The target is an FHA domain-containing protein from Corynebacterium, and the sequence used here may be just one domain of it. The site is a patch of loops and neighboring strands that mixes charged side chains with nonpolar ones.

Target sequence: MQRELHLISPAGNSIIVRPGQQLVAGRDGDFPLAPEDASMHRHFLRFWQQEDNWMVSNVGSFLAAELSSPRSRTNGPIRLVPQSTAAIPEGTSMLCFTTPSGSYELTVTRSQP

The binder is an antibody Fv, starting from: VH: QVQLLESGAELARPGASVKLSCKASGYTFTQTIMQWVRQRPGQGLEWIGAINLFTGVIRYSQKFKGKATLTADTSSSTASMQLSSLASEDSAVYYCARDNLIIDYWGQGTSVTVSS VL: DIQMTQSPSSLSASLGGKVTITCKANQDVFRELAWYQHKPGKGPRLLIYYASNLHSGISSRFSGSGSGRDYSFSISNLEPEDAATYYCLQENNYPFTFGGGTKLEIK

Predicted structure:
């Protein structure tokens, strides 16, 4: 099976992103994040594949996110500022972000072979 | 190269309908939103509506509900807008614009003239 | 609906000069604001997105700034080809709304 990406929204909804696909999470995205929060970007986080790596890009204008993984404690979390990109580690990671109206957590899991 | 090619000028009588087309090339059509905007003579730009080609969601400005109908044909990478019950106030230049996270590329515009 | 008040509606400026255009929203648009150049017979051209980001291929003579409800757009070192009508667009919430436009003439 090809490796896929599993997302769980703050509201508990889940979606699978398959190899070759991209997905935009946000208030008006492919995967809704905080759809009632006007301070959440319409398009905030883009998930996409570069060769064998899953990447997350912050495509918003001012919100930042923090990418963390329990397995990577010594490296610390990665701050994902607007217009920046990070590689998603294998296993389960968390993307945490705060708007003027609230704090949210998105779970990201890379499937293992 | 991203390109949006709009259909040719339309001359219509009051009460008729026209269908404007916007053919996209150079990108993945089904992972974007197509925005529609008009400009009446001597006026500014005015948003009409949007069709999200990934989710299928369609949105209209309240002013254009019942006037405009947005569709798309993914096999030909073509977005379309039908304008119904044409009146003189519908005479304008109509634009399609690609929304791929930002609204970055626009068609050249289609002129619609409604005259008796 | 979000209203955008763009000022001024028209202006004249000299080659090599600088102009500033403003847009004020009646509610926060959270920097989901773009600036477009529009010339007759052509589609609008994106200059600035997310209030301050220069679009690919656009001259750094164009700049944008602002947050909340108040946004500004500037053109420095004016060139003859800058004669056009300029629009802001908020894309924070549907319906998307444009400012009324600013017609720039180069004297």

Numbering runs sequentially along each chain, without an antibody numbering scheme. Binder residues always carry VH or VL, and all others belong to the target. Every structure and outcome here is computed, and none is measured in a lab.

At the start, VH Arg59 and VH Asp99 form salt bridges with Asp28 and Arg42, respectively. VH Phe54 rests on Asp30, VH Leu101 on Val24, His43 and Val59, and VL Phe30 on Ala38, Ser39 and Phe62. Each round changes the parent sequence, meaning the best design so far, and is compared with it.

## Round 1: VH position 54

Problem: If we change VH Phe54 to Tyr, does the binder hold the target any differently?

Solution: Yes, its predicted hold is weaker. The original ring in CDR-H2 lies against Asp30. Tyrosine adds only a hydroxyl, yet the variant has no reliable pose, so contacts cannot tell us why.

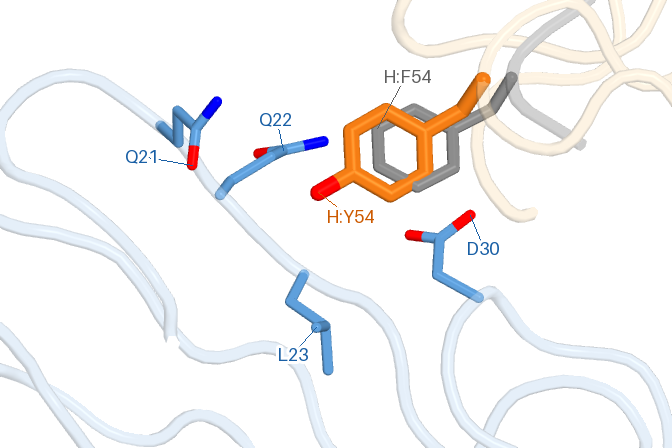
VH Phe54 to Tyr near Gln22, Leu23 and Asp30, with the old side chain gray, the new one orange and target residues blue. Dashes in these pictures mark polar contacts in a single prediction; a bond that most other predictions lack is treated as absent in the text.

## Round 2: VH 54 and VL 50

Problem: Do VH Phe54 to His and VL Tyr50 to Val make a better or a worse binder?

Solution: A much worse one, by prediction. In the parent, VL Tyr50 lies along Val59, Gly60 and Ser61 and hydrogen-bonds to the Val59 backbone, which valine's short, nonpolar side chain cannot do. No dependable pose emerges, and the two changes cannot be separated.

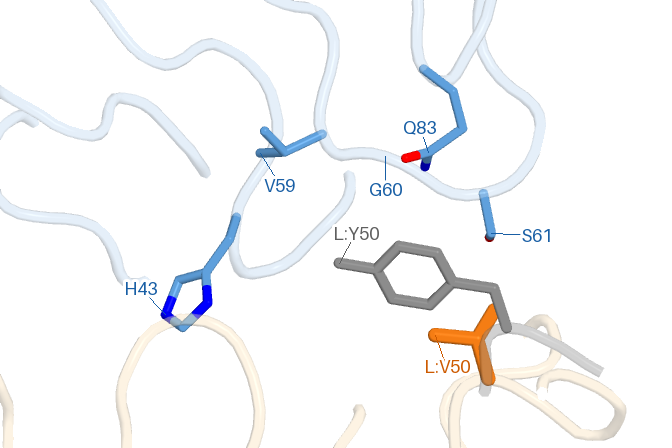
VL Tyr50 to Val beside Val59, Gly60 and Ser61.

## Round 3: VL position 30

Problem: Would VL Phe30 to Ser strengthen the grip?

Solution: No, the modelled grip is far weaker. The CDR-L1 phenylalanine covers Ala38, Ser39 and Phe62, and serine is probably too small to replace it. That is an inference, since the variant's placement is uncertain.

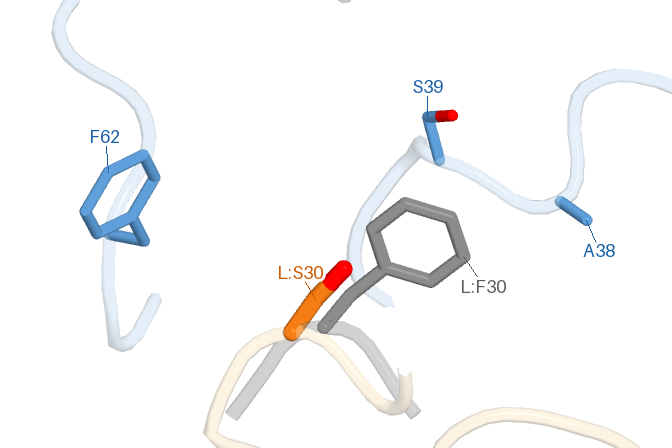
VL Phe30 to Ser near Ala38, Ser39 and Phe62.

## Round 4: VL 30 and 31

Problem: Is a variant with VL Phe30 to Arg and VL Arg31 to His worse at binding than the parent?

Solution: Yes, it is predicted to be worse. It gives up the ring against Phe62, along with an arginine that only grazes Ser61 and Phe62. Without a trustworthy pose, we cannot say which change matters.

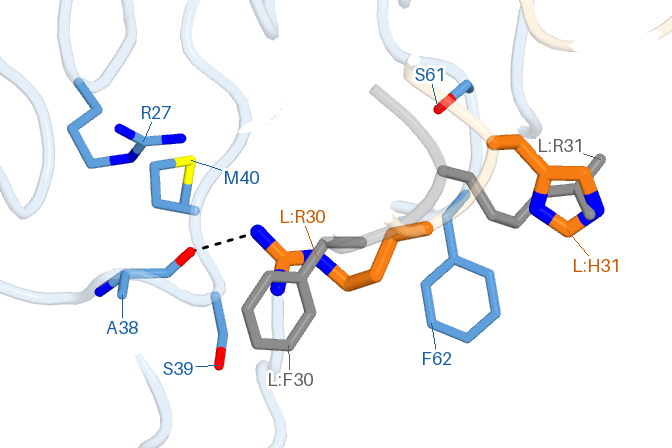
VL Phe30 to Arg and VL Arg31 to His around Ser39, Ser61 and Phe62.

## Round 5: VH position 52

Problem: How does VH Asn52 to Arg compare with the parent?

Solution: It is predicted to outperform it by a wide margin. The asparagine makes no lasting contact. Arginine reaches the target, forms a salt bridge with Asp30, lies against Gly29, and hydrogen-bonds to His43 and the Asp28 backbone. A long, positive side chain appears well suited to this acidic loop. The change joins the parent sequence.

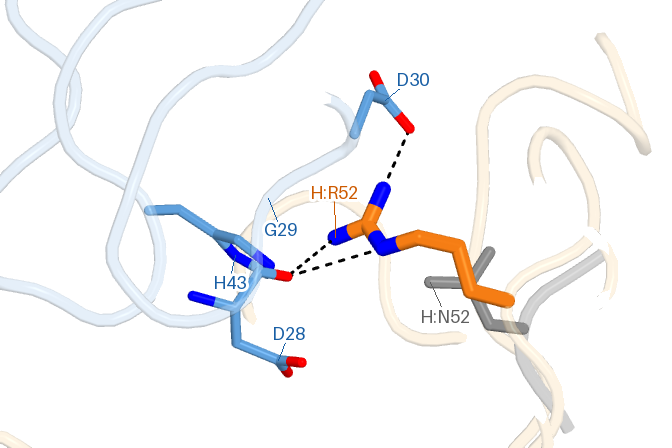
VH Asn52 to Arg with Asp28, Gly29, Asp30 and His43.

## Round 6: VH position 99

Problem: Does VH Asp99 to Trp alter the binder's hold?

Solution: Yes, the computed hold drops sharply. The CDR-H3 aspartate pairs with Arg42, whereas tryptophan is bulky and uncharged. Losing the salt bridge is a plausible cause, though there is no credible pose to check.

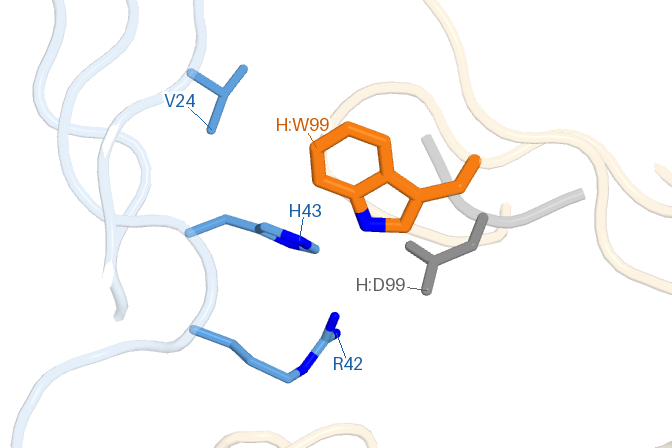
VH Asp99 to Trp near Val24, Arg42 and His43.

## Round 7: VL position 30

Problem: Does VL Phe30 to Thr give a better or a worse binder?

Solution: A far worse binder is predicted. Threonine makes a backbone hydrogen bond to Ser61, but the packing on Ala38, Ser39 and Phe62 disappears, and VL Asn92 loses its bond to the Ala38 backbone. As with serine, a short side chain seems unable to reach this surface.

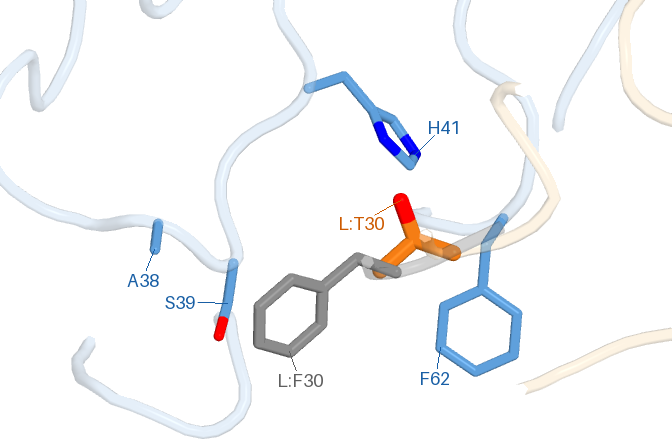
VL Phe30 to Thr beside Ala38, Ser39 and Phe62.

## Round 8: VH 101 and VL 50

Problem: Would VH Leu101 to Ser with VL Tyr50 to Gln tighten the grip?

Solution: No, the predicted grip is much looser. VH Ser101 gains a hydrogen bond to Arg46 but loses leucine's contact with Val24 and its backbone bond to His43. VL Gln50 keeps the bond to Val59 and adds one to Gln83, but leaves Gly60. The new polar contacts apparently fail to repay the lost packing, though either change could be responsible.

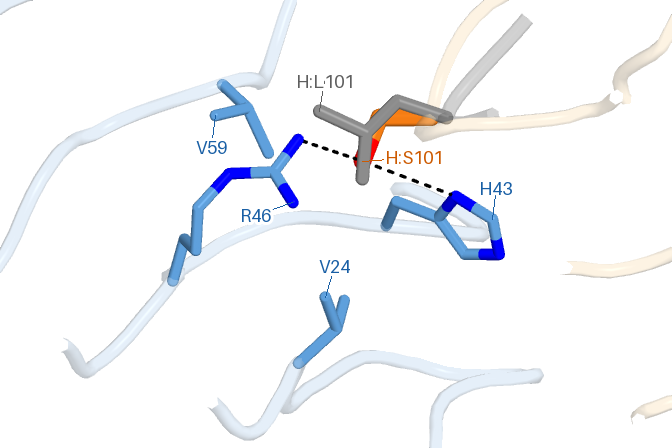
VH Leu101 to Ser among Val24, His43, Arg46 and Val59.

## Round 9: VH 52 and VL 92

Problem: Is binding worse with VH Arg52 to Gly and VL Asn92 to Phe?

Solution: Yes, far worse in the prediction. Glycine removes the side chain that engages Asp30 and His43, while phenylalanine replaces a polar residue bonded to Arg27 and the Ala38 backbone. The pose is too uncertain to divide the blame.

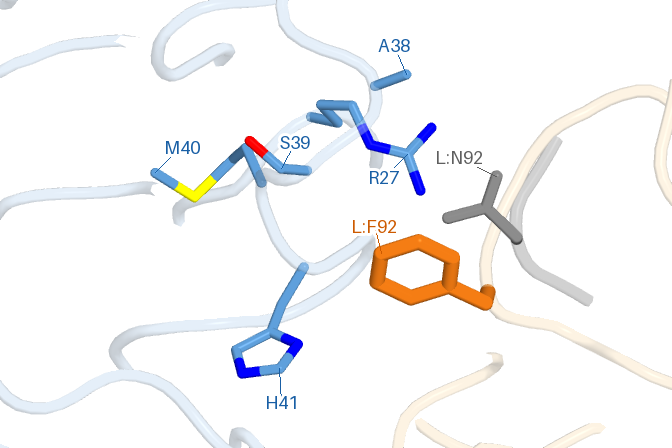
VL Asn92 to Phe near Arg27, Ala38 and Ser39.

## Round 10: VH position 99

Problem: How does VH Asp99 to Glu measure up against the parent?

Solution: It probably binds better, according to the prediction. Glutamate keeps the salt bridge with Arg42 and also packs against His43, presumably thanks to its extra methylene. Arg42 gains a hydrogen bond from VL Tyr94 and loses its salt bridge with VL Glu91. The change is carried forward.

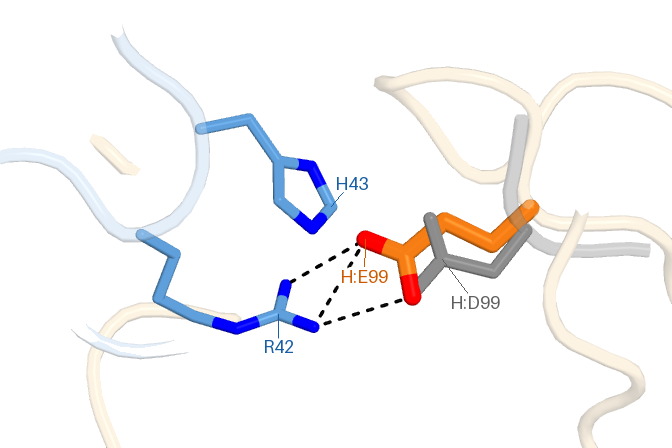
VH Asp99 to Glu beside Arg42 and His43.

## Round 11: VL position 30

Problem: If we change VL Phe30 to Arg on its own, does the hold differ?

Solution: Not really; the predicted hold is about the same. Arginine gives up Ala38 and Phe62 but still lies against Ser39 and hydrogen-bonds to its backbone. Its length may let it compensate where serine and threonine cannot. The parent keeps VL Phe30.

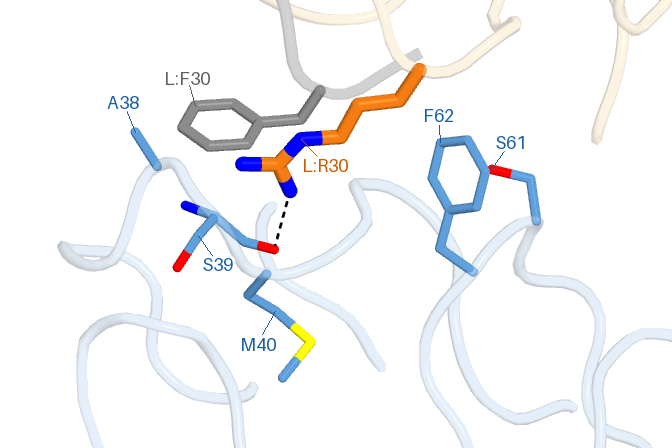
VL Phe30 to Arg with Ala38, Ser39, Ser61 and Phe62.

## Round 12: VH position 54

Problem: Does VH Phe54 to Ala make the binder better or worse?

Solution: Neither; predicted binding stays comparable. The ring now touches Leu23 as well as Asp30, and alanine keeps neither contact. That packing therefore seems to contribute little. The parent is unchanged.

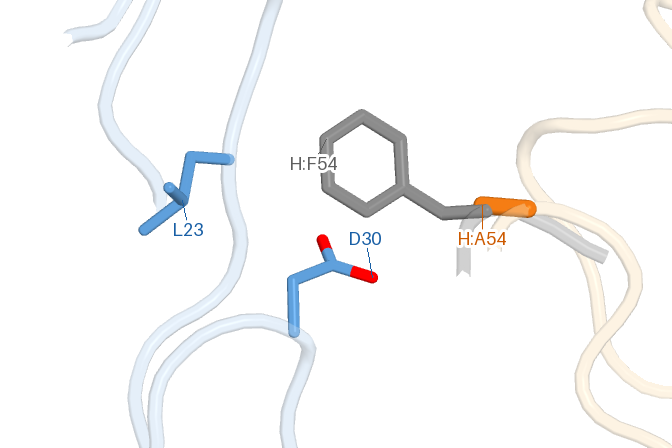
VH Phe54 to Ala near Leu23 and Asp30.

## Round 13: VH 52 and 55

Problem: Would VH Arg52 to Thr plus VH Thr55 to Asn strengthen binding?

Solution: No, predicted binding weakens. Neither new residue keeps steady contact with the target. VH Thr55 only brushes Asp30 in the parent, so losing the arginine's salt bridge and hydrogen bonds is the likelier cause, although this pair does not isolate it.

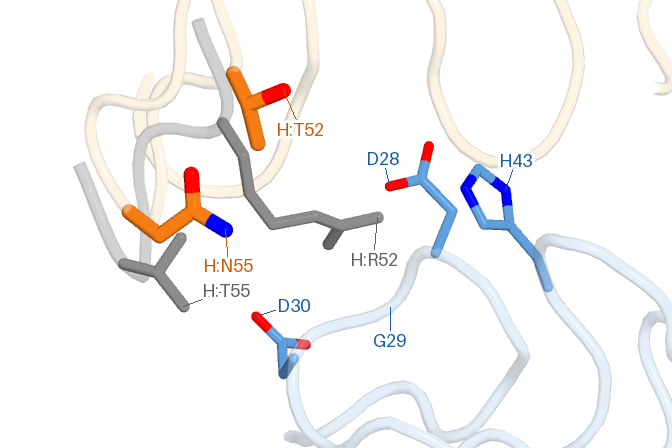
VH Arg52 to Thr and VH Thr55 to Asn by Asp28, Gly29, Asp30 and His43.

## Round 14: VH 101 and VL 96

Problem: Do VH Leu101 to Lys and VL Phe96 to Asp leave the binder worse off?

Solution: Yes, much worse off in the model. VH Lys101 still touches Val59 but loses Val24 and His43. VL Asp96 replaces ring packing on Arg42 with a salt bridge, while VH Glu99 loses its own bridge to that residue. The pair seems to sacrifice packing merely to give Arg42 a different partner.

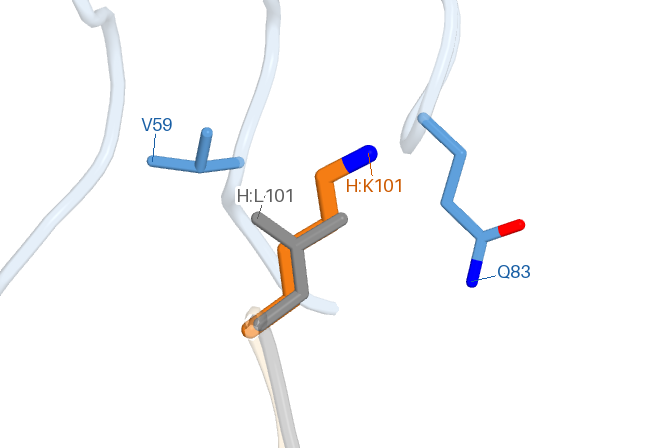
VH Leu101 to Lys near Val59 and Gln83, with the old binder laid onto the new pose.

## Round 15: VL 30 and 93

Problem: How do VL Phe30 to Met and VL Asn93 to Tyr compare with the parent?

Solution: Together they are predicted to outperform it. Methionine preserves the packing on Ser39 and Phe62 but leaves Ala38. In CDR-L3, where asparagine only skims Arg27, tyrosine packs against Arg27 and Ala38 and hydrogen-bonds to the Ala38 backbone. The pair appears to cover this surface more fully, though neither change can be credited alone. Both enter the parent sequence.

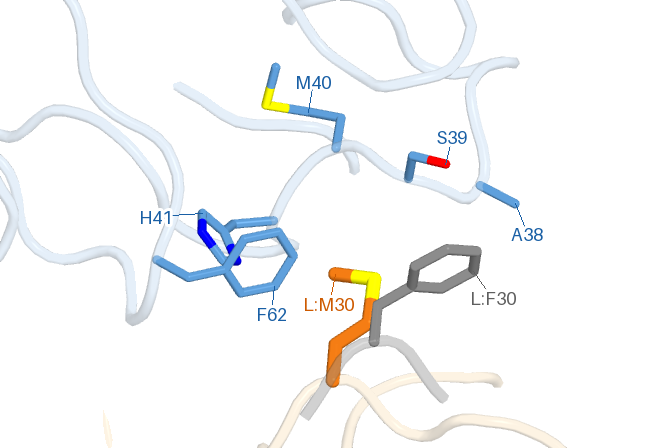
VL Phe30 to Met beside Ala38, Ser39 and Phe62.

## Round 16: VH position 54

Problem: Does changing VH Phe54 to Arg affect the hold?

Solution: Yes, the modelled hold slips. Arginine bonds to the Gln22 backbone and touches Asp30 without forming a salt bridge, while the Leu23 contact is lost. Since alanine also loses Leu23 at no apparent cost, that cannot be the whole explanation. Contacts elsewhere shift too, with VH Thr55 leaving Asp30 and VL Tyr93 leaving Arg27.

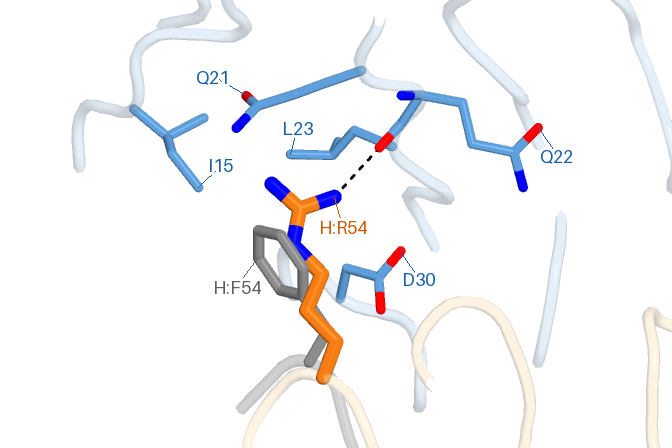
VH Phe54 to Arg among Gln22, Leu23 and Asp30.

## Round 17: VH 52 and VL 93

Problem: Do VH Arg52 to Asn and VL Tyr93 to Asp yield a better or a worse binder?

Solution: A far worse one, as computed. VH Asn52 hardly reaches Asp28 and loses the bonds to Asp30 and His43. VL Asp93 gains a salt bridge with Arg27 but gives up tyrosine's packing and its bond to Ala38. Round 5 suggests that removing the arginine is costly in itself, and the aspartate's share is unknown.

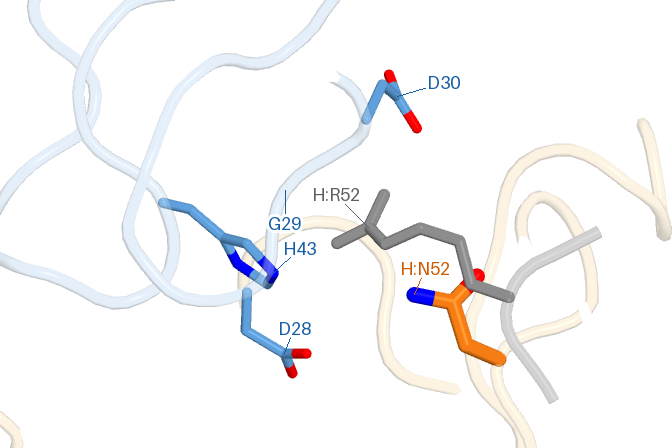
VH Arg52 to Asn with Asp28, Gly29, Asp30 and His43.

## Round 18: VH position 99

Problem: Would VH Glu99 to Lys strengthen the grip?

Solution: No, it is predicted to weaken it greatly. Lysine puts a positive charge where glutamate pairs with Arg42. No reliable pose results, but repulsion is a reasonable inference, and only acidic residues have fared well here.

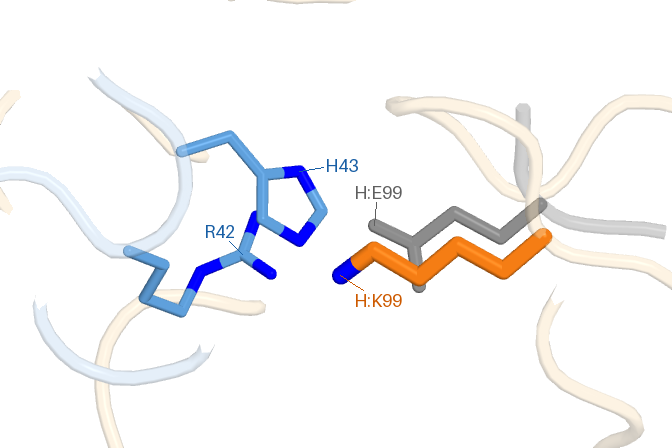
VH Glu99 to Lys near Arg42 and His43.

## What the target wants

The best design is the parent from round 15, carrying VH Asn52 to Arg, VH Asp99 to Glu, VL Phe30 to Met and VL Asn93 to Tyr. It has a confidently modelled interface and is predicted to bind far better than the start.

Final sequence: VH: QVQLLESGAELARPGASVKLSCKASGYTFTQTIMQWVRQRPGQGLEWIGAIRLFTGVIRYSQKFKGKATLTADTSSSTASMQLSSLASEDSAVYYCARENLIIDYWGQGTSVTVSS VL: DIQMTQSPSSLSASLGGKVTITCKANQDVMRELAWYQHKPGKGPRLLIYYASNLHSGISSRFSGSGSGRDYSFSISNLEPEDAATYYCLQENYYPFTFGGGTKLEIK

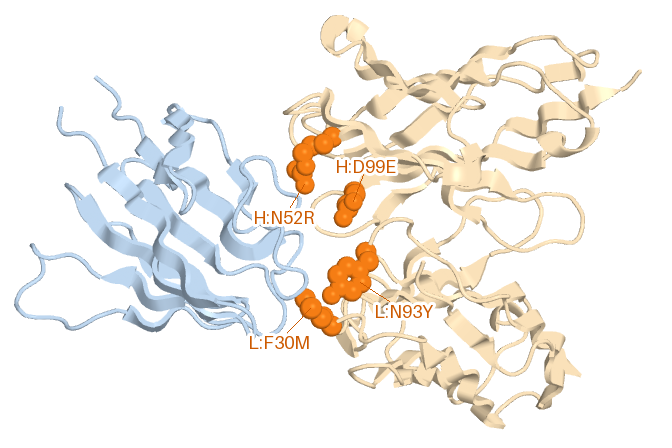
The whole final complex, with the target pale blue, the binder pale orange and side chains that differ from the start as orange spheres.

The predictions favor complementary charges with enough reach: arginine at VH 52 for the loop from Asp28 to Asp30, and an acid at VH 99 for Arg42, preferably glutamate. VH Arg59 also pairs with Asp28, though it is never varied.

Around those charges, they favor packing. VL 30 suits a large side chain, with phenylalanine or methionine against Ser39 and Phe62 and arginine tolerated. Tyrosine at VL 93 covers Arg27 and Ala38, with support from paired changes only. Similarly indirect evidence favors keeping VH Leu101 against Val24, His43 and Val59, VL Phe96 against Arg42, and VL Tyr50. VH 54 can be phenylalanine or alanine, but tyrosine and arginine fare worse.

The predictions discourage shortening VH 52, removing the acid at VH 99, and putting serine or threonine at VL 30. They also caution against giving up broad packing for a new hydrogen bond or salt bridge.